# Minibinder designs against a Mesorhizobium OmpA-like domain-containing protein

Target sequence: MYTLPKQGISCRQYEKRSPAQVALFFDSRSSVISPPVKRDLEKFANSIKDTRCNVELTALAAKEITGANAAKTNKDLAKQRIKAIMDIMTAIGIDSDRLIDTNVEYVGDKKPNTAKNRMATASLM

Starting binder: SDKEIERIFKKNRKLKQIIDSILQYRPNLSNKEILDLIKTYRKNMKDLLAVFRIYKAEALAAD

A model of the two together, with the target as the first chain:
């Protein structure tokens, strides 16, 4: 029977006390991580270093860039944001094996270019 | 068998990460159940993530 080795605090145990998710916001058409967003990522990453939590990384592909190829272009922007987040988390010391990026779907039909829609999320798994 | 699951995981790290995350909330899944989850992932990774969210929610509600 396949089982996990016991090392560190299980994510189930950790999440009982502090279910952690961080929402990360961006400037229009930018994948640059601002200093406040970097600080939030650092707090999140440091809080889980001694746990067995993995991290799911998602990002909205809203309609920030217009044009004939908007679906692809805005999906590429969302992917760039996820990569920027992954780079910061690995630089802090989170093993890349713990970071799970998911497929990005274009949602620009319902999500226009507003501050709340320029968002990525890091969630415990 | 454990060796079959381990071989699949060597070839697909993202699948391993998701299954290992599920096992933190459902540690007693049999190898057959794990292989069924692997089939779900192979059809659509998003569907396995949905299963993860259900198992996680059930485990946390029981806690």
């Amino acid at each position: 029977m396949y089982t996990l080795p016991k090392q560190g605090i299980s994510c189930r145990q950790y999440e009982k006390r502090s279910p952690a998710q961080v929402a990360l916001f961006f400037d229009s058409r930018s994948s640059v991580i601002s200093p406040p967003v970097k600080r939030d990522l650092e707090k999140f990453a440091n809080s889980i270093k001694d746990t067995r939590c993995n991290v799911e990384l998602t990002a909205l592909a809203a309609k920030e860039i217009t044009g004939a190829n908007a679906a692809k272009t805005n999906k590429d922007l969302a992917k760039q944001r996820i990569k920027a987040i992954m780079d910061i988390m690995t630089a802090i010391g989170i093993d890349s094996d713990r970071l799970i990026d998911t497929n990005v779907e274009y949602v620009g039909d319902k999500k226009p270019n507003t501050a709340k829609n320029r968002m990525a999320t890091a969630s415990l798994m | 068998s454990d060796k079959e699951i381990e071989r699949i995981f060597k070839k697909n790290r993202k699948l391993k990460q998701i299954i290992d995350s599920i096992l933190q909330y459902r540690p007693n899944l049999s190898n057959k159940e794990i292989l069924d989850l692997i089939k779900t992932y192979r059809k659509n990774m998003k569907d396995l993530l949905a299963v993860f969210r259900i198992y996680k929610a059930e485990a946390l509600a029981a806690d």

All structures and binding effects described here were computed, not measured.

## Contacts with the target's N-terminus and R52

Design 1 combined D2K and Q24R. Binder D2, in helix 1, had hydrogen-bonded to the backbone of target M1 and Y2. Q24, in helix 2, had touched target L4 and bonded to the backbone of C11 and R52. The predicted outcome for target engagement was an improvement, and this became the parent sequence. K2 lay against target M1 and Y2, while R24 touched C11 and R52 and made backbone-mediated hydrogen bonds with R12, R52 and M125. Either edit could have supplied the gain.

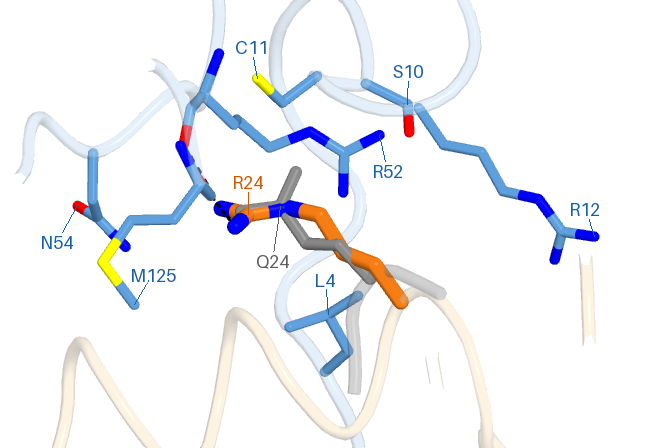
Q24R near target C11, R12, R52 and M125, with the old side chain gray, the new one orange and target residues blue. Dashes in these pictures mark polar contacts in a single prediction; only those that persist from model to model count as bonds in the text.

Design 2 made R24E, reversing the charge beside target C11 and R52. With this edit, modelled binding stayed put, and the parent was kept. E24 touched target L4 and formed a salt bridge with R52, but binder K46 lost its bridge to target E105. Gains and losses may have cancelled.

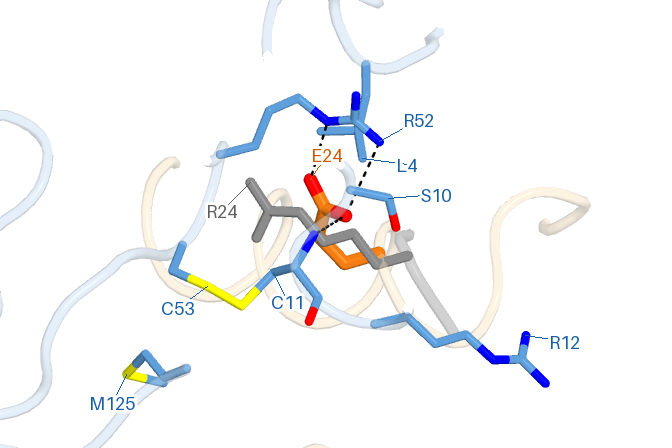
R24E with target L4, C11, R12 and R52.

## Helix 2 and the surfaces around target Y2 and M125

Design 3 tested D20W and F52W. Binder D20, in helix 2, had hydrogen-bonded to target Y2 and touched L4, and F52, in helix 4, had rested on M125. This binder was predicted to bind more weakly than the parent. W20 kept the hydrogen bond and covered target Y2, L4 and P5. W52 still met M125, but binder I18 no longer did, so crowding there was one possible cause.

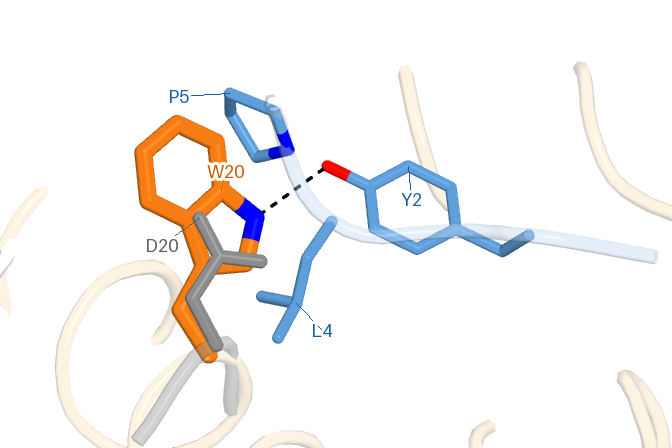
D20W with target Y2, L4 and P5.

Design 4 paired D20W, again at the contact with target Y2 and L4, with S21W. Binder S21 had hydrogen-bonded to target N54 and the M125 backbone. It seemed that these edits left predicted affinity far lower. No reliable bound arrangement emerged. Since W20 had been accommodated in design 3, suspicion fell on the bulky ring replacing a small, closely held serine.

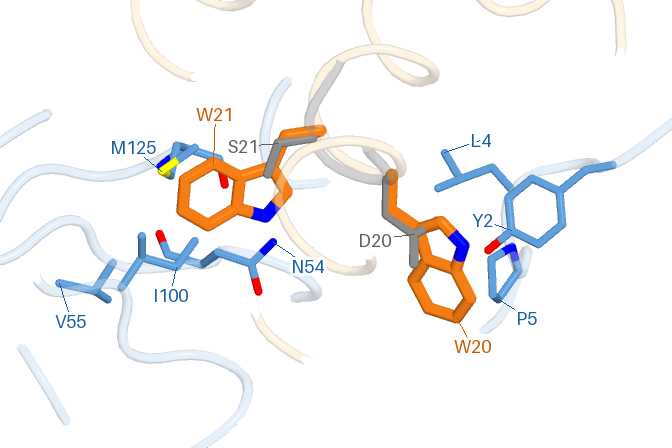
S21W and D20W laid onto the earlier design's pose, with target Y2, L4, P5, N54 and M125.

Design 5 made S21A and N31V, removing the serine hydroxyl at target N54 and a helix 3 asparagine that had touched target M1 and bonded to the Y2 backbone. The variant's computed affinity sank far below the parent's, and its placement was uncertain. Neither new side chain could form hydrogen bonds, and either loss might have mattered.

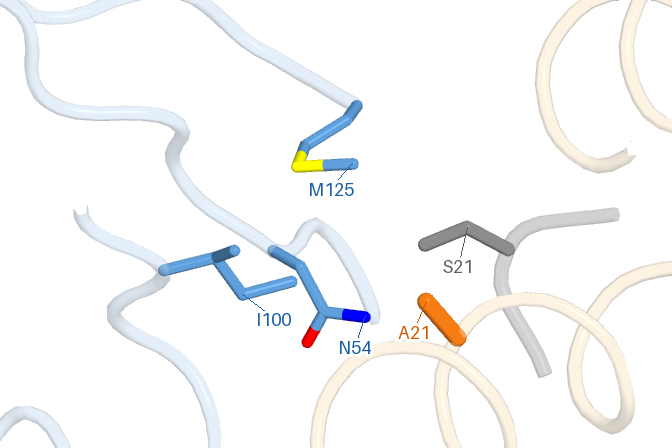
S21A with target N54, I100 and M125.

Design 6 made I18L in helix 2, where isoleucine had packed against target I100 and M125. With leucine present, predicted binding appeared diminished. L18 reached only M125, suggesting that isoleucine's branching fitted this hydrophobic patch better.

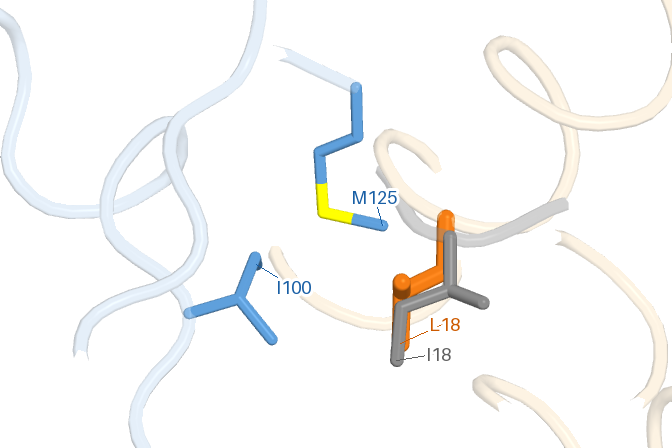
I18L with target I100 and M125.

Design 7 combined F9L and F52I, replacing the binder rings that had rested on target Y2 and M125, respectively. The predicted outcome was a large loss, with no dependable model of the complex. Both edits kept hydrophobic character but gave up a broad, flat face, and their effects could not be separated.

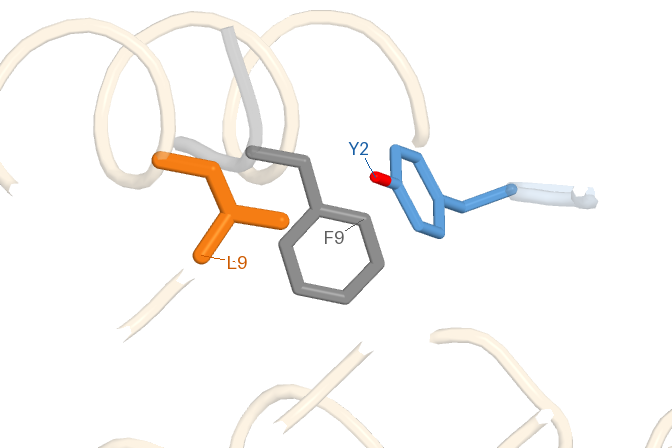
F9L with target Y2.

Design 8 made Q17M in helix 2. The glutamine had touched target N54 and D97, with its backbone hydrogen-bonded to N54. Modelled binding went down. M17 touched target N54, R98, L99 and I100, but the hydrogen bond and the D97 contact disappeared, as did binder I18's contact with M125. This partly polar site apparently suited an amide better.

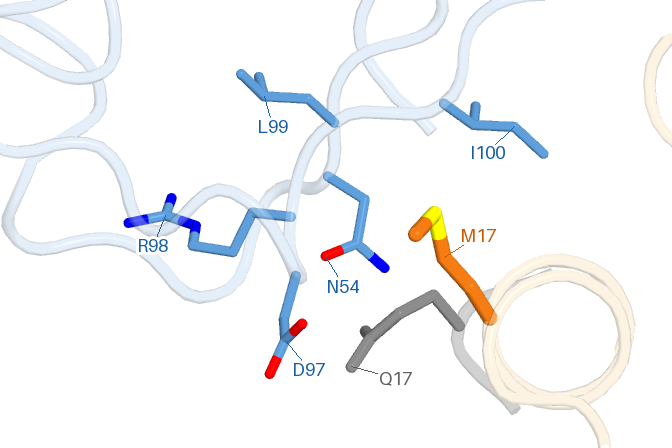
Q17M with target N54, D97, R98, L99 and I100.

## The flanks of the interface

Design 9 tested R24Y and L29I. Binder R24 had bonded with target R12, R52 and M125, while loop residue L29 had only grazed M1. This binder was predicted to bind far more weakly than the parent and could not be placed reliably. A rigid ring may have fitted poorly where flexible polar side chains had served, though L29I could also have disturbed the loop.

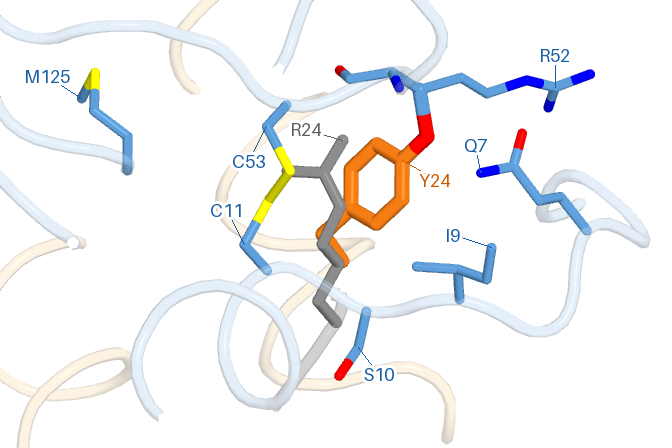
R24Y with target S10, C11, R52 and M125.

Design 10 combined P27A and N31E. Binder P27, in the same loop, had scarcely met target M1, and N31 had bonded to the Y2 backbone. These edits seemed to leave computed affinity much lower, with no trustworthy pose. Glutamate lacks asparagine's hydrogen-bond donor, and losing proline may have loosened the loop, but neither explanation was tested alone.

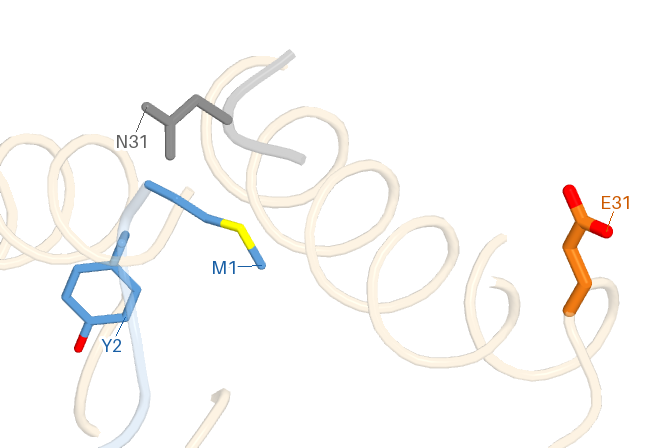
N31E laid onto the earlier design's pose, with target M1 and Y2.

Design 11 made K2A, shortening the lysine that had lain against target M1 and Y2. The variant's predicted affinity fell far below the parent's, and its position on the target was unresolved. Lysine's reach or charge evidently mattered in this parent.

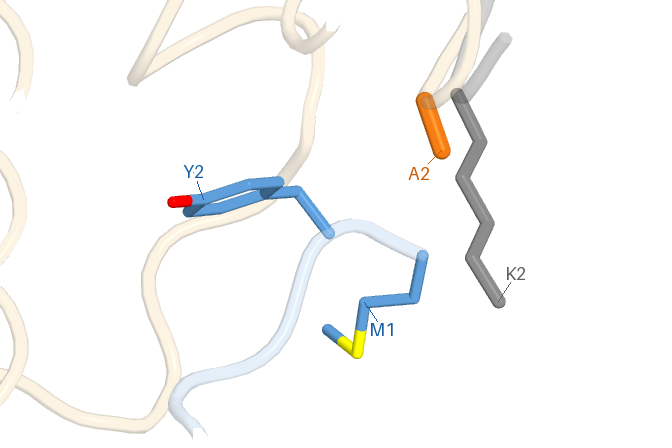
K2A with target M1 and Y2.

Design 12 made F52R at the binder's contact with target M125. In its presence, modelled binding appeared greatly diminished, and no convincing complex formed. A charged group was probably a poor substitute for a nonpolar ring against methionine.

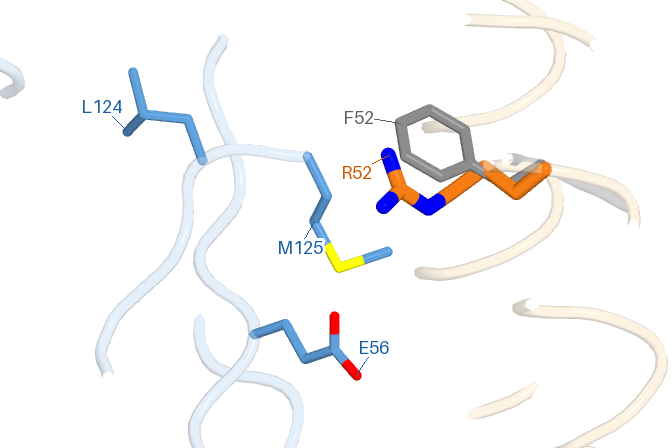
Binder F52R with target E56, L124 and M125.

Design 13 made Q17L, replacing the glutamine beside target N54 and D97. The predicted outcome was a loss. L17 touched target N54, R98, L99, I100 and M125, yet, like methionine, it gave up the N54 hydrogen bond and D97 contact, and binder I18 again left M125. Wider hydrophobic contact apparently did not compensate.

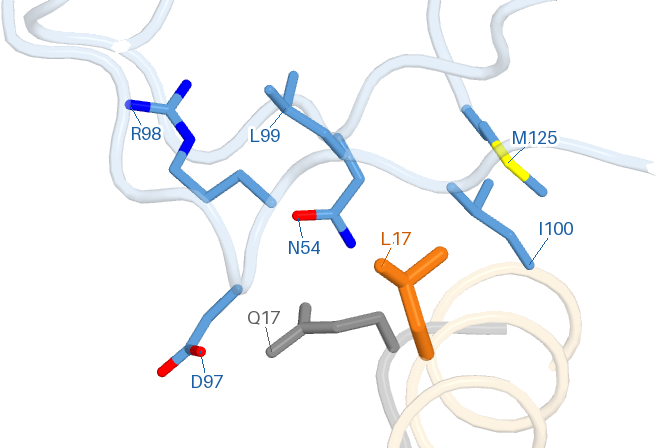
Q17L with target N54, D97, R98, L99, I100 and M125.

Design 14 made K2Y at the binder lysine touching target M1 and Y2. Computed binding went down sharply. The tyrosine touched the same residues, so local contacts did not explain the drop, although binder K46 lost its salt bridge to target E105. Together with K2A, this suggested that bulk alone could not replace lysine.

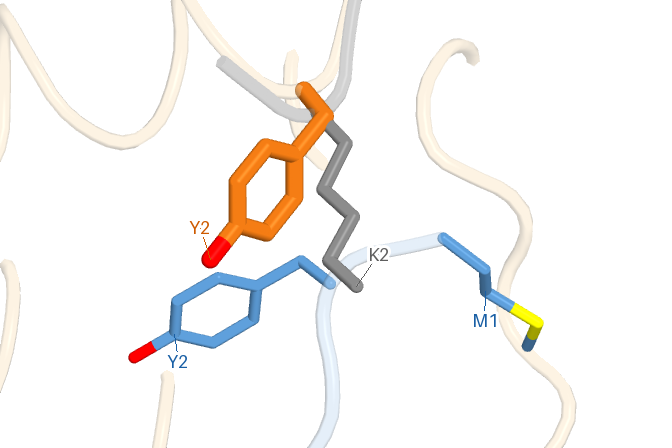
Binder K2Y with target M1 and Y2.

## The polar side of helix 2 and its neighbours

Design 15 combined R24E and V51T. Binder R24 had touched target C11 and R52, while V51, in helix 4, had no consistent target contact. This binder was predicted to bind more strongly than the parent, and both edits were carried forward. E24 formed a salt bridge with target R52, touched L4 and hydrogen-bonded to S10 and, through its backbone, R12. T51 also made no lasting contact. Because R24E alone had been neutral, the gain seemed to need V51T, by an indirect route that the contacts did not reveal.

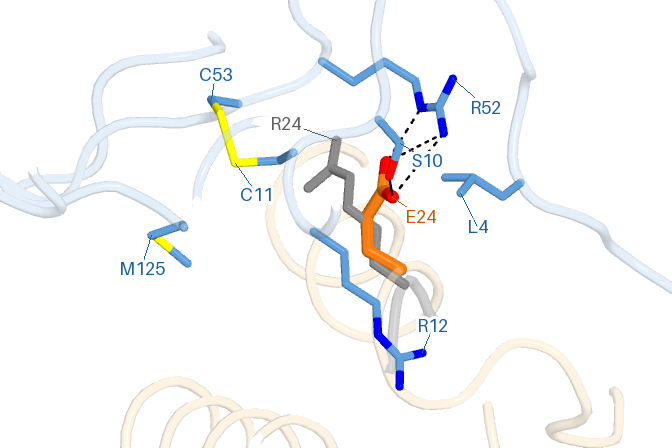
R24E with target L4, S10, R12 and R52.

Design 16 made S21A alone in the new parent, where the serine had bonded to target N54 and touched M125. The edit seemed to leave predicted affinity far lower. A21 still touched M125, but both it and binder Q17 lacked hydrogen bonds to N54, and I18 lost target I100 and M125. The hydroxyl probably helped seat this whole stretch of helix.

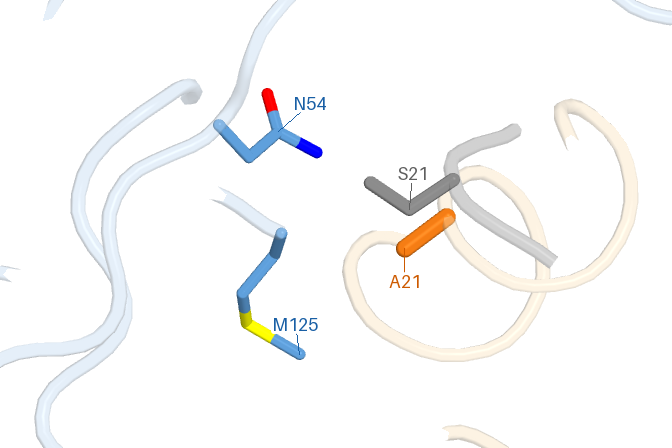
S21A with target N54 and M125.

Design 17 combined F9Y and R53M. Binder F9 had packed against target Y2, and R53, in helix 4, had formed a salt bridge with E56. The variant's computed affinity sank far below the parent's. The binder adopted a different pose, with Y9 just brushing target Q7 and M53 on T102. Losing either original contact could have prompted the shift.

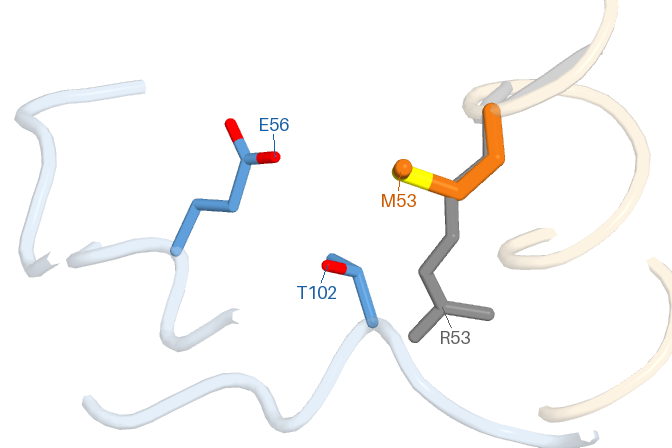
R53M with target E56 and T102, the old binder laid onto the new pose.

Design 18 made D20H, where aspartate had bonded to target Y2 and touched L4. With histidine present, predicted binding appeared enhanced, and this became the parent sequence. H20 kept the hydrogen bond and packed against target Y2, L4 and P5. Binder Q17 and S21 also gained hydrogen bonds to target N54 and the M125 backbone, respectively. A compact, polar ring plausibly suited this largely nonpolar patch better than a carboxylate.

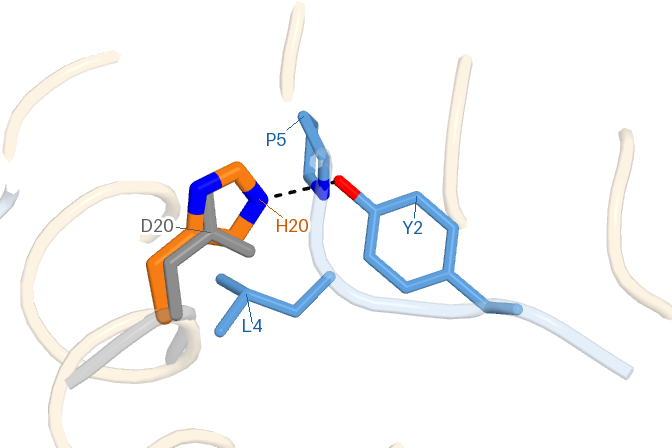
D20H with target Y2, L4 and P5.

Design 19 combined F9I, at the ring resting on target Y2, with H20S, at the ring covering Y2, L4 and P5. The predicted outcome was a large loss. I9 still touched Y2, but S20 only skimmed target L4 and N54, and binder E24 lost its packing against L4 and R52. Uncovering that patch was a likely cause, though F9I may have contributed.

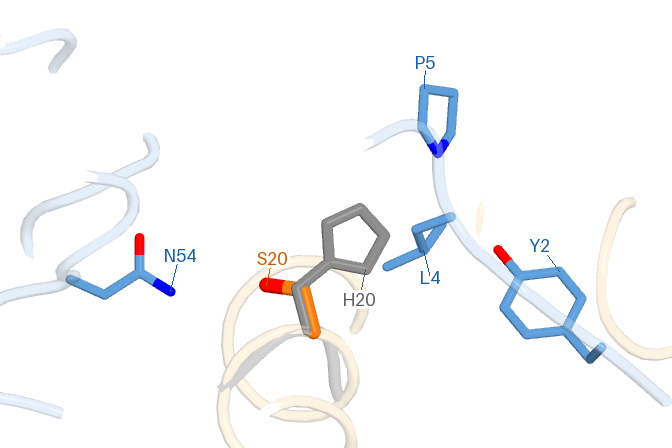
H20S with target Y2, L4, P5 and N54.

## The resulting interface

Design 18 was the best overall, carrying D2K, D20H, Q24E and V51T. It was predicted to bind far more strongly than the starting binder, with a confidently modelled interface.

Final sequence: SKKEIERIFKKNRKLKQIIHSILEYRPNLSNKEILDLIKTYRKNMKDLLATFRIYKAEALAAD

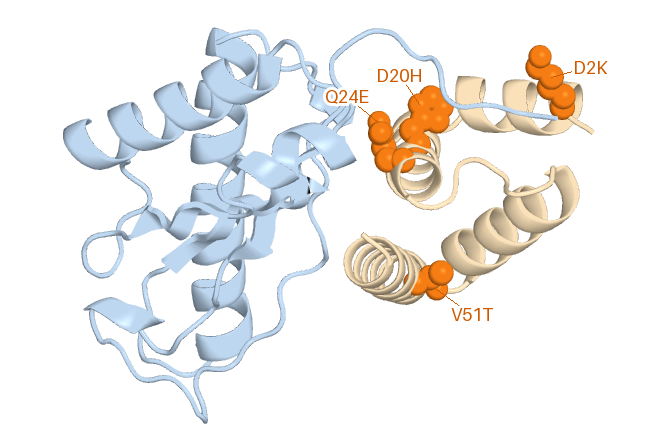
The final complex, with the target pale blue, the binder pale orange and side chains that differ from the start as orange spheres.

The predictions favored a helix 2 that mixed polar anchors with close hydrophobic packing. Binder S21 and Q17 held target N54, I18 fitted I100 and M125, and H20 covered Y2, L4 and P5 while keeping a hydrogen bond. Position 24 accepted long side chains of either charge, with glutamate retained alongside T51. Around this core, the best models had K2 and F9 against target Y2, N31 bonded to its backbone, F52 on M125 and R53 paired with target E56. The evidence for F9, N31 and R53 came only from paired edits.

The predictions argued against removing the hydroxyl at binder position 21, placing methionine or leucine at 17, leucine at 18, arginine at 52, or alanine or tyrosine at 2. Tryptophan at 20, 21 or 52 appeared only in paired designs with weaker predicted binding. Added contact was best favored where the existing hydrogen bonds survived.